# Shaping a minibinder for a bacterial glyoxalase-family protein

Our target is a bacterial glyoxalase/bleomycin resistance protein/dioxygenase.

Target sequence: MTVSEQPVVWFSIPVLDLGRAMDFYAAMLDITLKPMGMDGQNMAFFPAAKGQPSGALVADPGNHPSVAGTRVYLNGGEDLQACLDRATKAGGKVVIPKTEIGEGMGHFAHVLDSEGNVVGLYSPK

Starting binder sequence: SPTEESLEVFKEILEEGDLIKISFLVAHLEAAVKLLVENPKSLASIERAIRFIERMLEIMKDADEKFEANKKGLEKLLNMLKEKEKELQ

Backbone model:
């Protein structure tokens, strides 16, 4: 595989409290994350289909969640509005509402998570 | 338990053959072990970390050779923890 064919192989979302972050992302995305590490407290894996990039919530020492910096766009399902509604109920905040990208190109949004990161969501509808 | 769940997830990732996931796991464990060694809360916390890493290495005993670098990474972490254990005894 070349860089031009797959520029992303892994993503990490820094978190301060792994349990809190797992609850938030599980609710927002309607998924189950798998905790890992010493006493299960170091990271939590996102589910991914075989052959697709995967990632984790990571509680590394010195982590600094931020609204600034690189932004990952997570899979918002068919219609990311459902993710936004669940994120709001889980204590997150919609930073950019569901917004059309262009003709037939889908939608995006920005969400402030439980840790202080702003992450993106993408959906085709 | 959180420990048993972690070891089960580790087994699953090894069975899937996911070198990237294992490699990032080991890298993040390294960050956690370095902090623990620099700021140990107790001898018991070091001993628990030692046992966790030892169990991971046992699970990797028959793992595909592509994971050899990850195994060596875990062995390095184990040595760091054992050195700290001796200092605290």
């Amino acid at each position: 595989m070349t860089v031009s064919e797959q520029p992303v192989v892994w993503f990490s979302i820094p978190v301060l409290d792994l349990g809190r972050a797992m609850d938030f992302y599980a609710a927002m995305l309607d998924i189950t994350l798998k905790p890992m590490g010493m006493d299960g407290q170091n990271m939590a894996f996102f589910p991914a289909a075989k052959g697709q990039p995967s990632g984790a919530l990571v509680a590394d020492p010195g982590n600094h969640p931020s609204v600034a910096g690189t932004r990952v766009y997570l899979n918002g399902g068919e219609d990311l509005q459902a993710c936004l509604d669940r994120a709001t109920k889980a204590g997150g905040k919609v930073v950019i509402p569901k917004t059309e990208i262009g003709e037939g190109m889908g939608h995006f949004a920005h969400v402030l998570d439980s840790e202080g990161n702003v992450v993106g969501l993408y959906s085709p509808k | 338990s959180p420990t048993e769940e972690s070891l089960e997830v580790f087994k699953e990732i090894l069975e899937e053959g996911d070198l990237i996931k294992i490699s990032f796991l080991v890298a993040h464990l390294e960050a956690a072990v370095k902090l623990l060694v620099e700021n140990p809360k107790s001898l018991a916390s070091i001993e628990r970390a030692i046992r966790f890493i030892e169990r991971m290495l046992e699970i990797m005993k028959d793992a595909d050779e592509k994971f050899e670098a990850n195994k060596k990474g875990l062995e390095k972490l184990l040595n760091m923890l054992k050195e700290k254990e001796k200092e605290l005894q």

Nothing here rests on a binding measurement; every structure and outcome is a prediction.

## 1. S6V and F52L

We begin with S6V and F52L, and the pair is predicted to be strongly deleterious. In the parent, our best design so far, Ser6 on helix 1 rests against target Met36 and hydrogen-bonds to the Gly37 backbone. Binder Phe52, on helix 3, covers target Gly37 and Met38. Valine has no hydroxyl for that bond and leucine offers less surface, so either could be responsible, but the mutant cannot be placed reliably on the target.

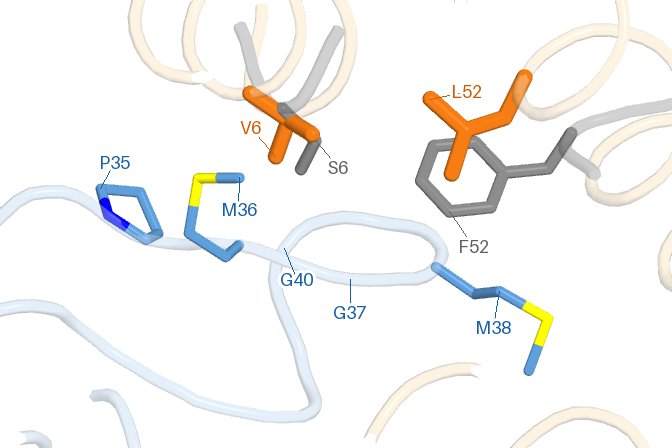
S6V and F52L near target Met36, Gly37 and Met38, with old side chains in gray, new ones in orange and target residues in blue. The close-ups each come from a single predicted structure, whose polar contacts are dashed; the text goes by what most predictions agree on, which may be fewer bonds.

## 2. S6N and A32F

With S6N and A32F, the design is less likely to bind, by the model. No dependable complex emerges, so we reason from the parent. Asparagine may have the wrong reach for serine's bond to target Gly37. On helix 2, binder Ala32 only grazes target Met38, Asn42 and Pro61, and a phenyl ring might crowd them.

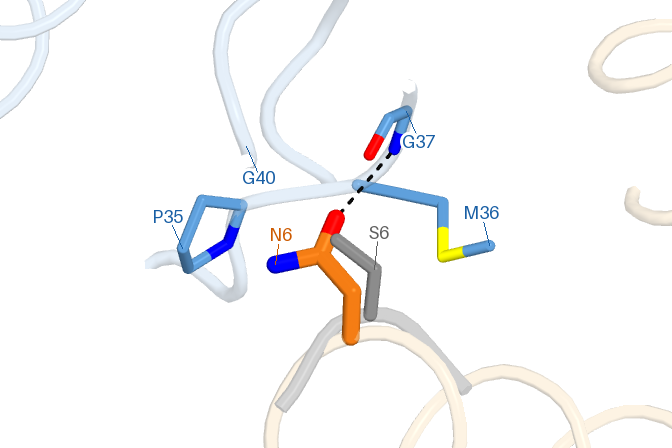
S6N beside target Pro35, Met36, Gly37 and Gly40.

## 3. L36V

The single substitution L36V is predicted to be neutral, and we keep the parent. Leucine and valine alike merely brush target Met38 from helix 2, which suggests that this position contributes little. Binder Ile20 also loses its contact with target Val9, at no evident cost.

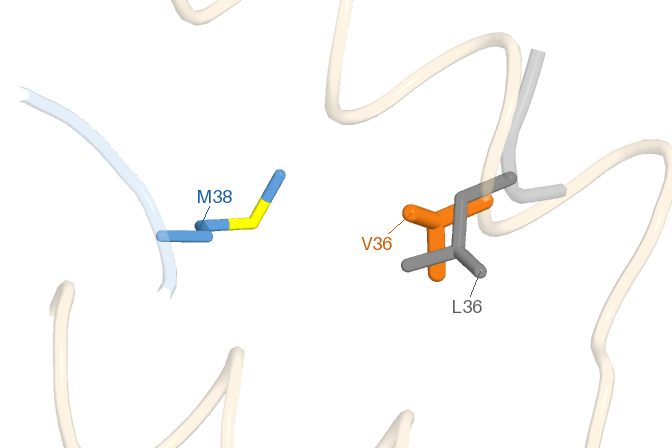
L36V next to target Met38.

## 4. V9I, H28E and A32Q

Next come V9I, H28E and A32Q, a combination predicted to be deleterious. The parent's Val9 nestles among target Lys34, Met36 and Phe45, while its His28 meets target Met43 and Val58 and hydrogen-bonds to Asp60. Glutamate would put a negative charge beside that aspartate, so repulsion is plausible. With the mutant's placement uncertain, though, we cannot separate this from the added bulk at binder positions 9 and 32.

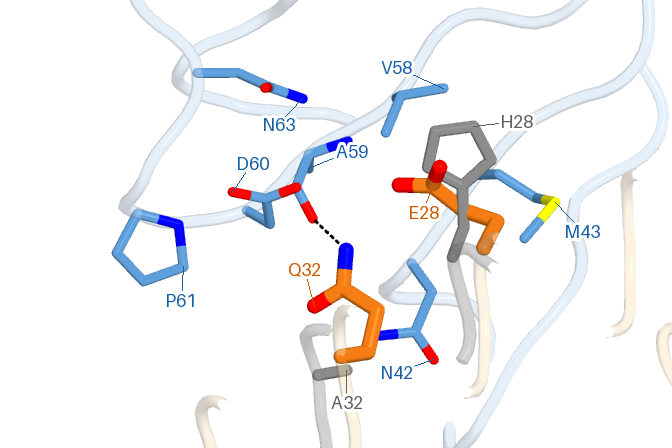
H28E and A32Q with target Asn42, Met43, Val58, Asp60 and Pro61.

## 5. I13L, L29Q and F52T

By the model, a mutant carrying I13L, L29Q and F52T is far less likely to bind, and it finds no convincing fit. In the parent, Ile13 leans on target Phe45, while Leu29 and Phe52 both lie by target Gly37 and Met38. Two polar replacements probably spoil the oily surroundings of that methionine, and may loosen the binder's own helices too.

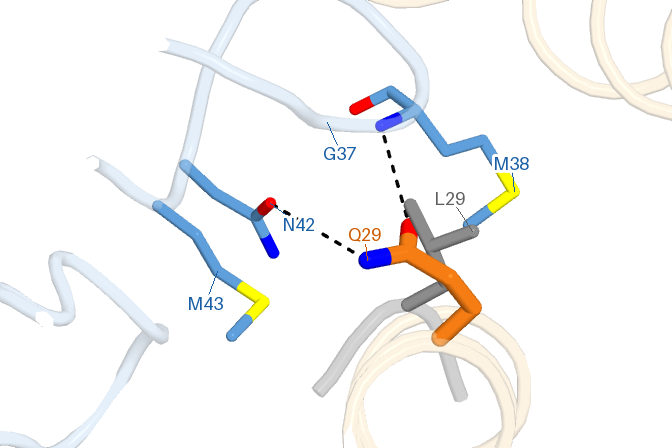
L29Q near target Gly37, Met38, Asn42 and Met43.

## 6. F24P and A32K

The prediction for F24P with A32K is deleterious. Proline removes the ring that binder Phe24 lays against target Trp10, and it tends to break helices. Lysine, meanwhile, brings a long charged chain near target Met38. Both explanations are inferences, because the modelled complex is too uncertain to read.

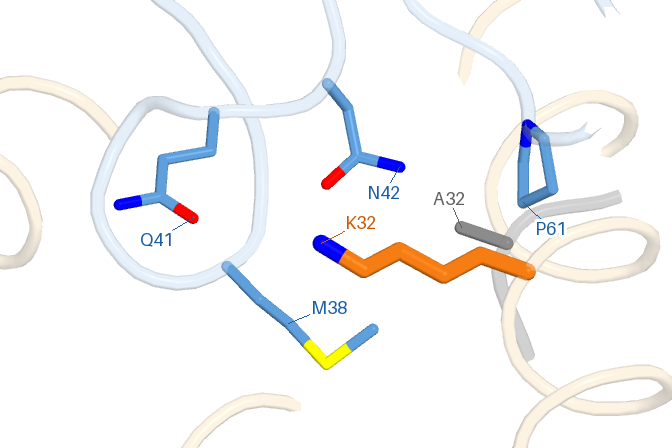
A32K among target Met38, Gln41, Asn42 and Pro61.

## 7. E5M, L29F and L36I

Together, E5M, L29F and L36I make binding less likely in the model. Binder Met5 keeps glutamate's contact with target Pro35, and binder Phe29 now presses on target Gly37, while Ile36 has no lasting contact. The binder's Phe10 even gains target Met36. These contacts do not explain the decline.

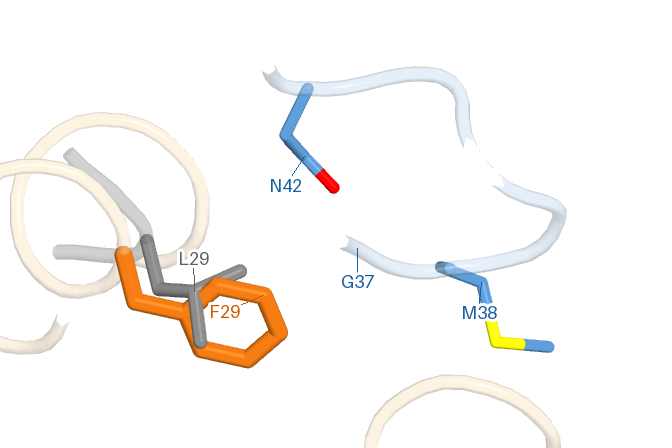
L29F beside target Gly37, Met38 and Asn42.

## 8. L35R

On its own, L35R is predicted to be beneficial, and this mutant becomes the parent. Arginine, on helix 2, lies against target Pro61 just as leucine does. Elsewhere, binder Ala49 gains target Met38, while binder Ile20 and Leu25 let go of target Val9 and Met43 respectively, and His28 loses its hydrogen bond to target Asp60. A positive charge near that aspartate may be the attraction, although no salt bridge appears at this stage.

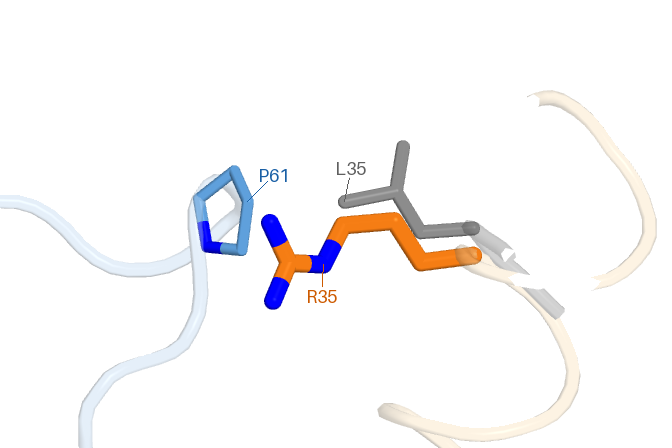
L35R against target Pro61.

## 9. P2Y, F10Y and R35K

Now we take P2Y, F10Y and R35K, which leave the design less likely to bind, by the model. On helix 1, the parent's Pro2 and Phe10 sit against target Asp39 and Met36 respectively, and the tyrosines only skim those partners. Binder Lys35 retains target Pro61, and His28 regains its bond to target Asp60, but binder Lys21 and Leu25 both lose target Phe45. The looser packing may outweigh the recovered bond.

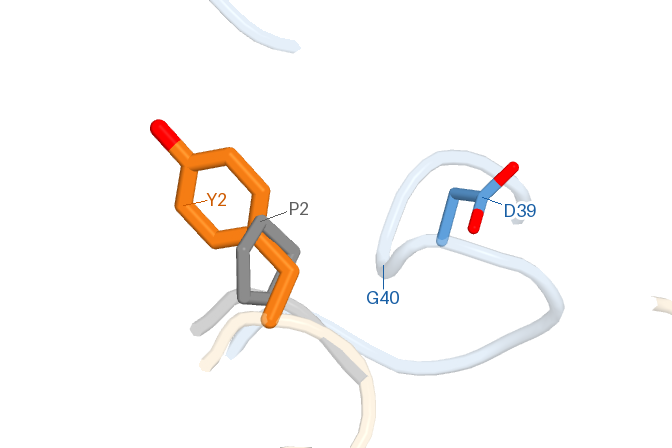
P2Y near target Asp39 and Gly40.

## 10. V9T, D18N and L25A

The trio V9T, D18N and L25A is predicted to be beneficial, so all three go forward. Threonine is shaped like valine and keeps target Lys34 and Phe45, while adding contact with Pro35 and Met36 and a hydrogen bond to the Pro35 backbone. Binder Ala25 still reaches target Met36 and Phe45, and Asn18, in a binder loop, makes no stable contact. The binder's Pro2 and Glu5 also gain hydrogen bonds to target Gln41. Perhaps the new hydroxyl and the smaller alanine let helix 1 settle closer, but we cannot divide the credit.

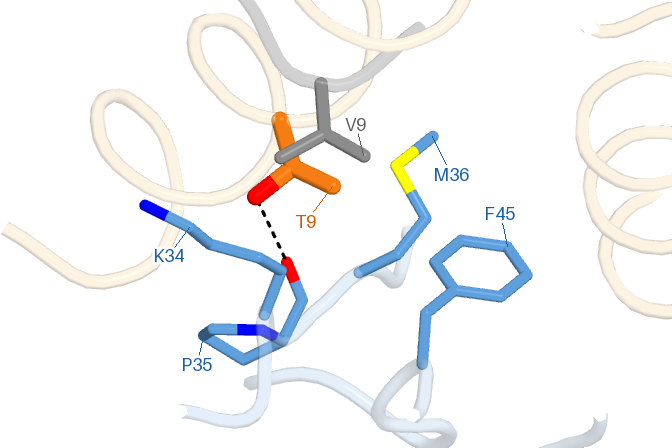
V9T with target Lys34, Pro35, Met36 and Phe45.

## 11. H28Q

After H28Q, the design is about as likely to bind as before, by the model, and the parent stands. Glutamine holds on to target Met43 but gives up the Val58 contact and the Asp60 hydrogen bond that histidine makes in this parent. Those two interactions therefore seem dispensable.

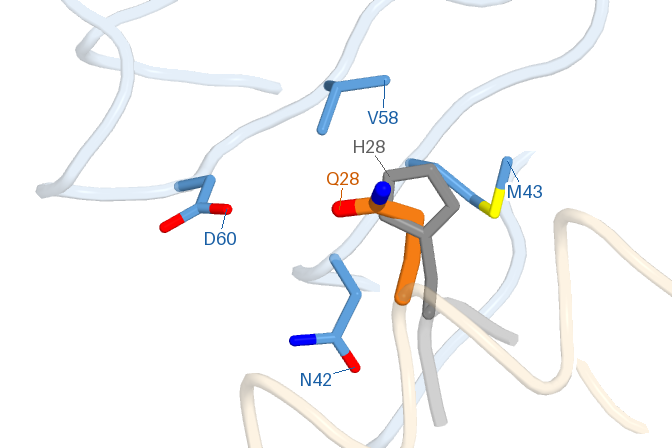
H28Q among target Asn42, Met43, Val58 and Asp60.

## 12. H28N and A32Q

Pairing H28N with A32Q gives a mutant that is more likely to bind, by the model, and it takes over as parent. Binder Asn28 keeps target Met43 and trades Val58 and Asp60 for a hydrogen bond to Asn42. Where alanine hardly reaches the target, Gln32 lies along its Met38 and Asn42 and hydrogen-bonds to the backbone of Met38 and Gly40. Neutral amides appear well suited to this target loop.

Recall that A32Q is also part of the fourth mutant, with different companions and a different parent. A poor result for a group need not condemn each member.

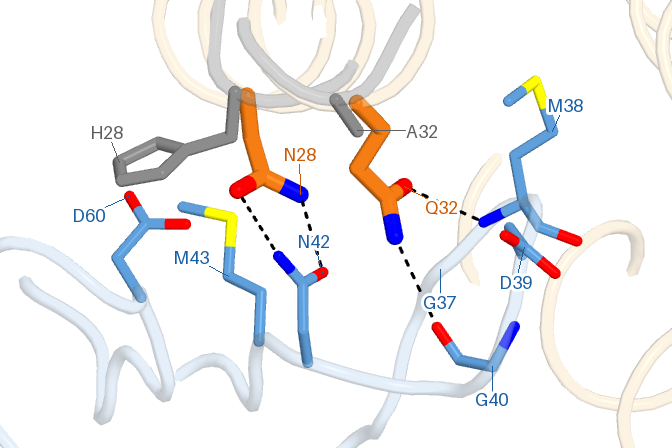
H28N and A32Q with target Met38, Gly40, Asn42, Met43 and Asp60.

## 13. I13L

Here I13L comes alone, and it is predicted to be deleterious. Both isomers touch target Phe45, but binder Gln32 stops packing against target Asn42, and binder Met56 loses target Met36. A new salt bridge from binder Arg48 to target Asp39 does not make up the difference. Moving a branch point may be enough to shift how the helices sit.

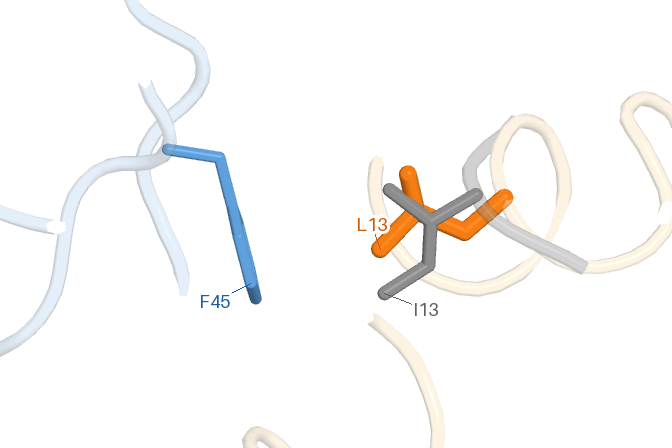
I13L against target Phe45.

## 14. A49Y

With A49Y, on helix 3, binding becomes far less likely in the model. Tyrosine still contacts target Met38, and binder Arg48 joins it. However, binder Leu29 and Gln32 both lose their packing with that methionine, and Gln32 loses its bond to the Met38 backbone. The large ring apparently displaces Met38 from a niche that alanine leaves open.

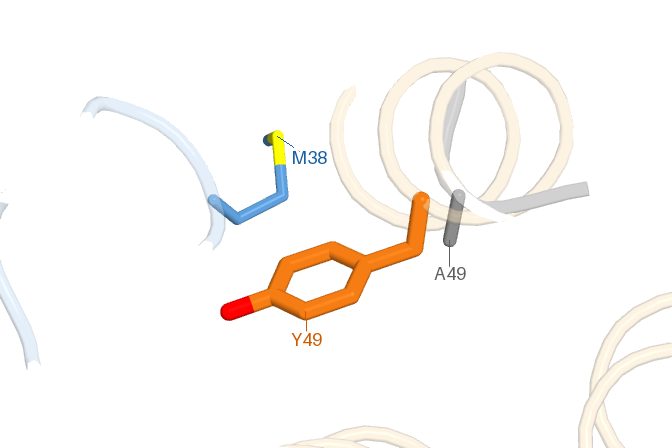
A49Y beside target Met38.

## 15. T9V, A25L and Q32A

T9V, A25L and Q32A restore three starting residues, and the effect is predicted to be strongly deleterious. Binder Val9 and Leu25 still cover target Met36 and Phe45, but the hydrogen bonds to the target backbone at Pro35, Met38 and Gly40 disappear, as do those from binder Pro2 and Glu5 to target Gln41. Binder Arg48 again pairs with target Asp39 without rescuing the design. We can infer that greasy contact alone is a poor replacement for this polar network.

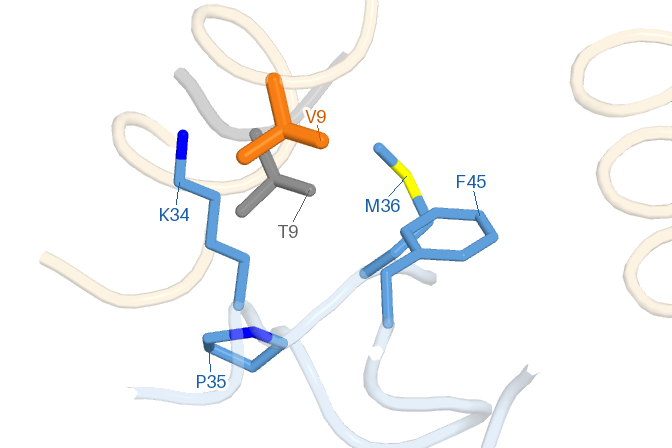
T9V with target Lys34, Pro35, Met36 and Phe45.

## 16. E12D, I20T and I50V

For E12D, I20T and I50V the prediction is beneficial, and all three are kept. The shorter Asp12 preserves the binder's salt bridge to target Lys34. Binder Thr20 settles against target Trp10, which isoleucine only grazes, while position 50 has no consistent target contact with either residue. The tryptophan contact is the visible gain, though no mutant tests it alone.

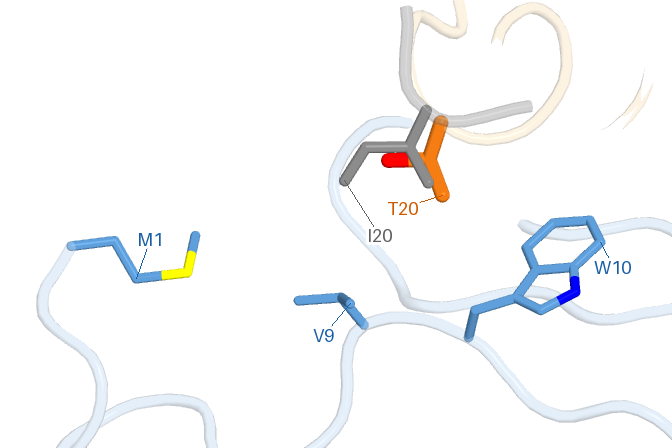
I20T near target Met1, Val9 and Trp10.

## The resulting design

That last mutant is our best overall, and by the model it is far more likely to bind than the starting design. It carries V9T, E12D, D18N, I20T, L25A, H28N, A32Q, L35R and I50V.

Final binder sequence: SPTEESLETFKDILEEGNLTKISFAVANLEAQVKRLVENPKSLASIERAVRFIERMLEIMKDADEKFEANKKGLEKLLNMLKEKEKELQ

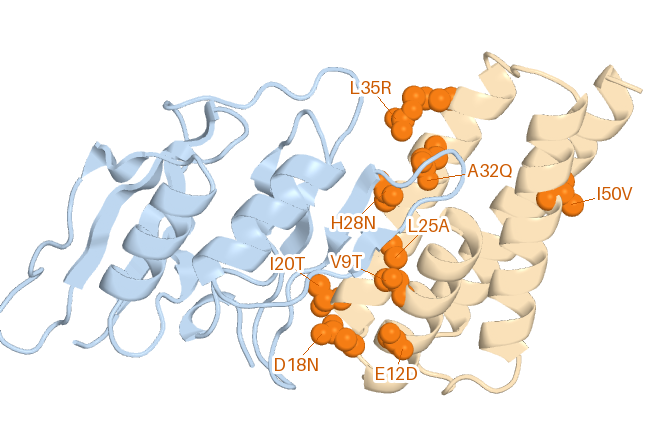
The whole final complex, with the target in pale blue, the binder in pale orange and side chains that differ from the start as orange spheres.

So what does this target want? The predictions favor a close-fitting cover for its hydrophobic side chains. Binder Thr20, Lys21 and Phe24 meet target Trp10; binder Thr9, Ile13 and Ala25 meet target Phe45; and binder Phe10 and Met56 help cover target Met36. Around target Met38, the binder supplies nonpolar Leu29, Val33, Phe52 and Ile53, with a small Ala49 leaving room.

They also favor neutral polar side chains that reach the target's backbone: hydroxyls at binder positions 6 and 9, and glutamine at 32, alongside Asn28 bonding to target Asn42. Complementary charges complete the modelled interface, with binder Asp12, Arg35 and Lys41 pairing with target Lys34, Asp60 and Asp39 respectively.

The clearest things to avoid are a bulky ring at binder position 49 and leucine at 13, each tested alone. Combined substitutions also cast suspicion on proline at 24, an acid at 28, polar residues at 29 and 52, and replacing Ser6. Above all, the predictions favor designs that enclose target Met36 and Met38 while keeping hydrogen bonds to the backbone around them.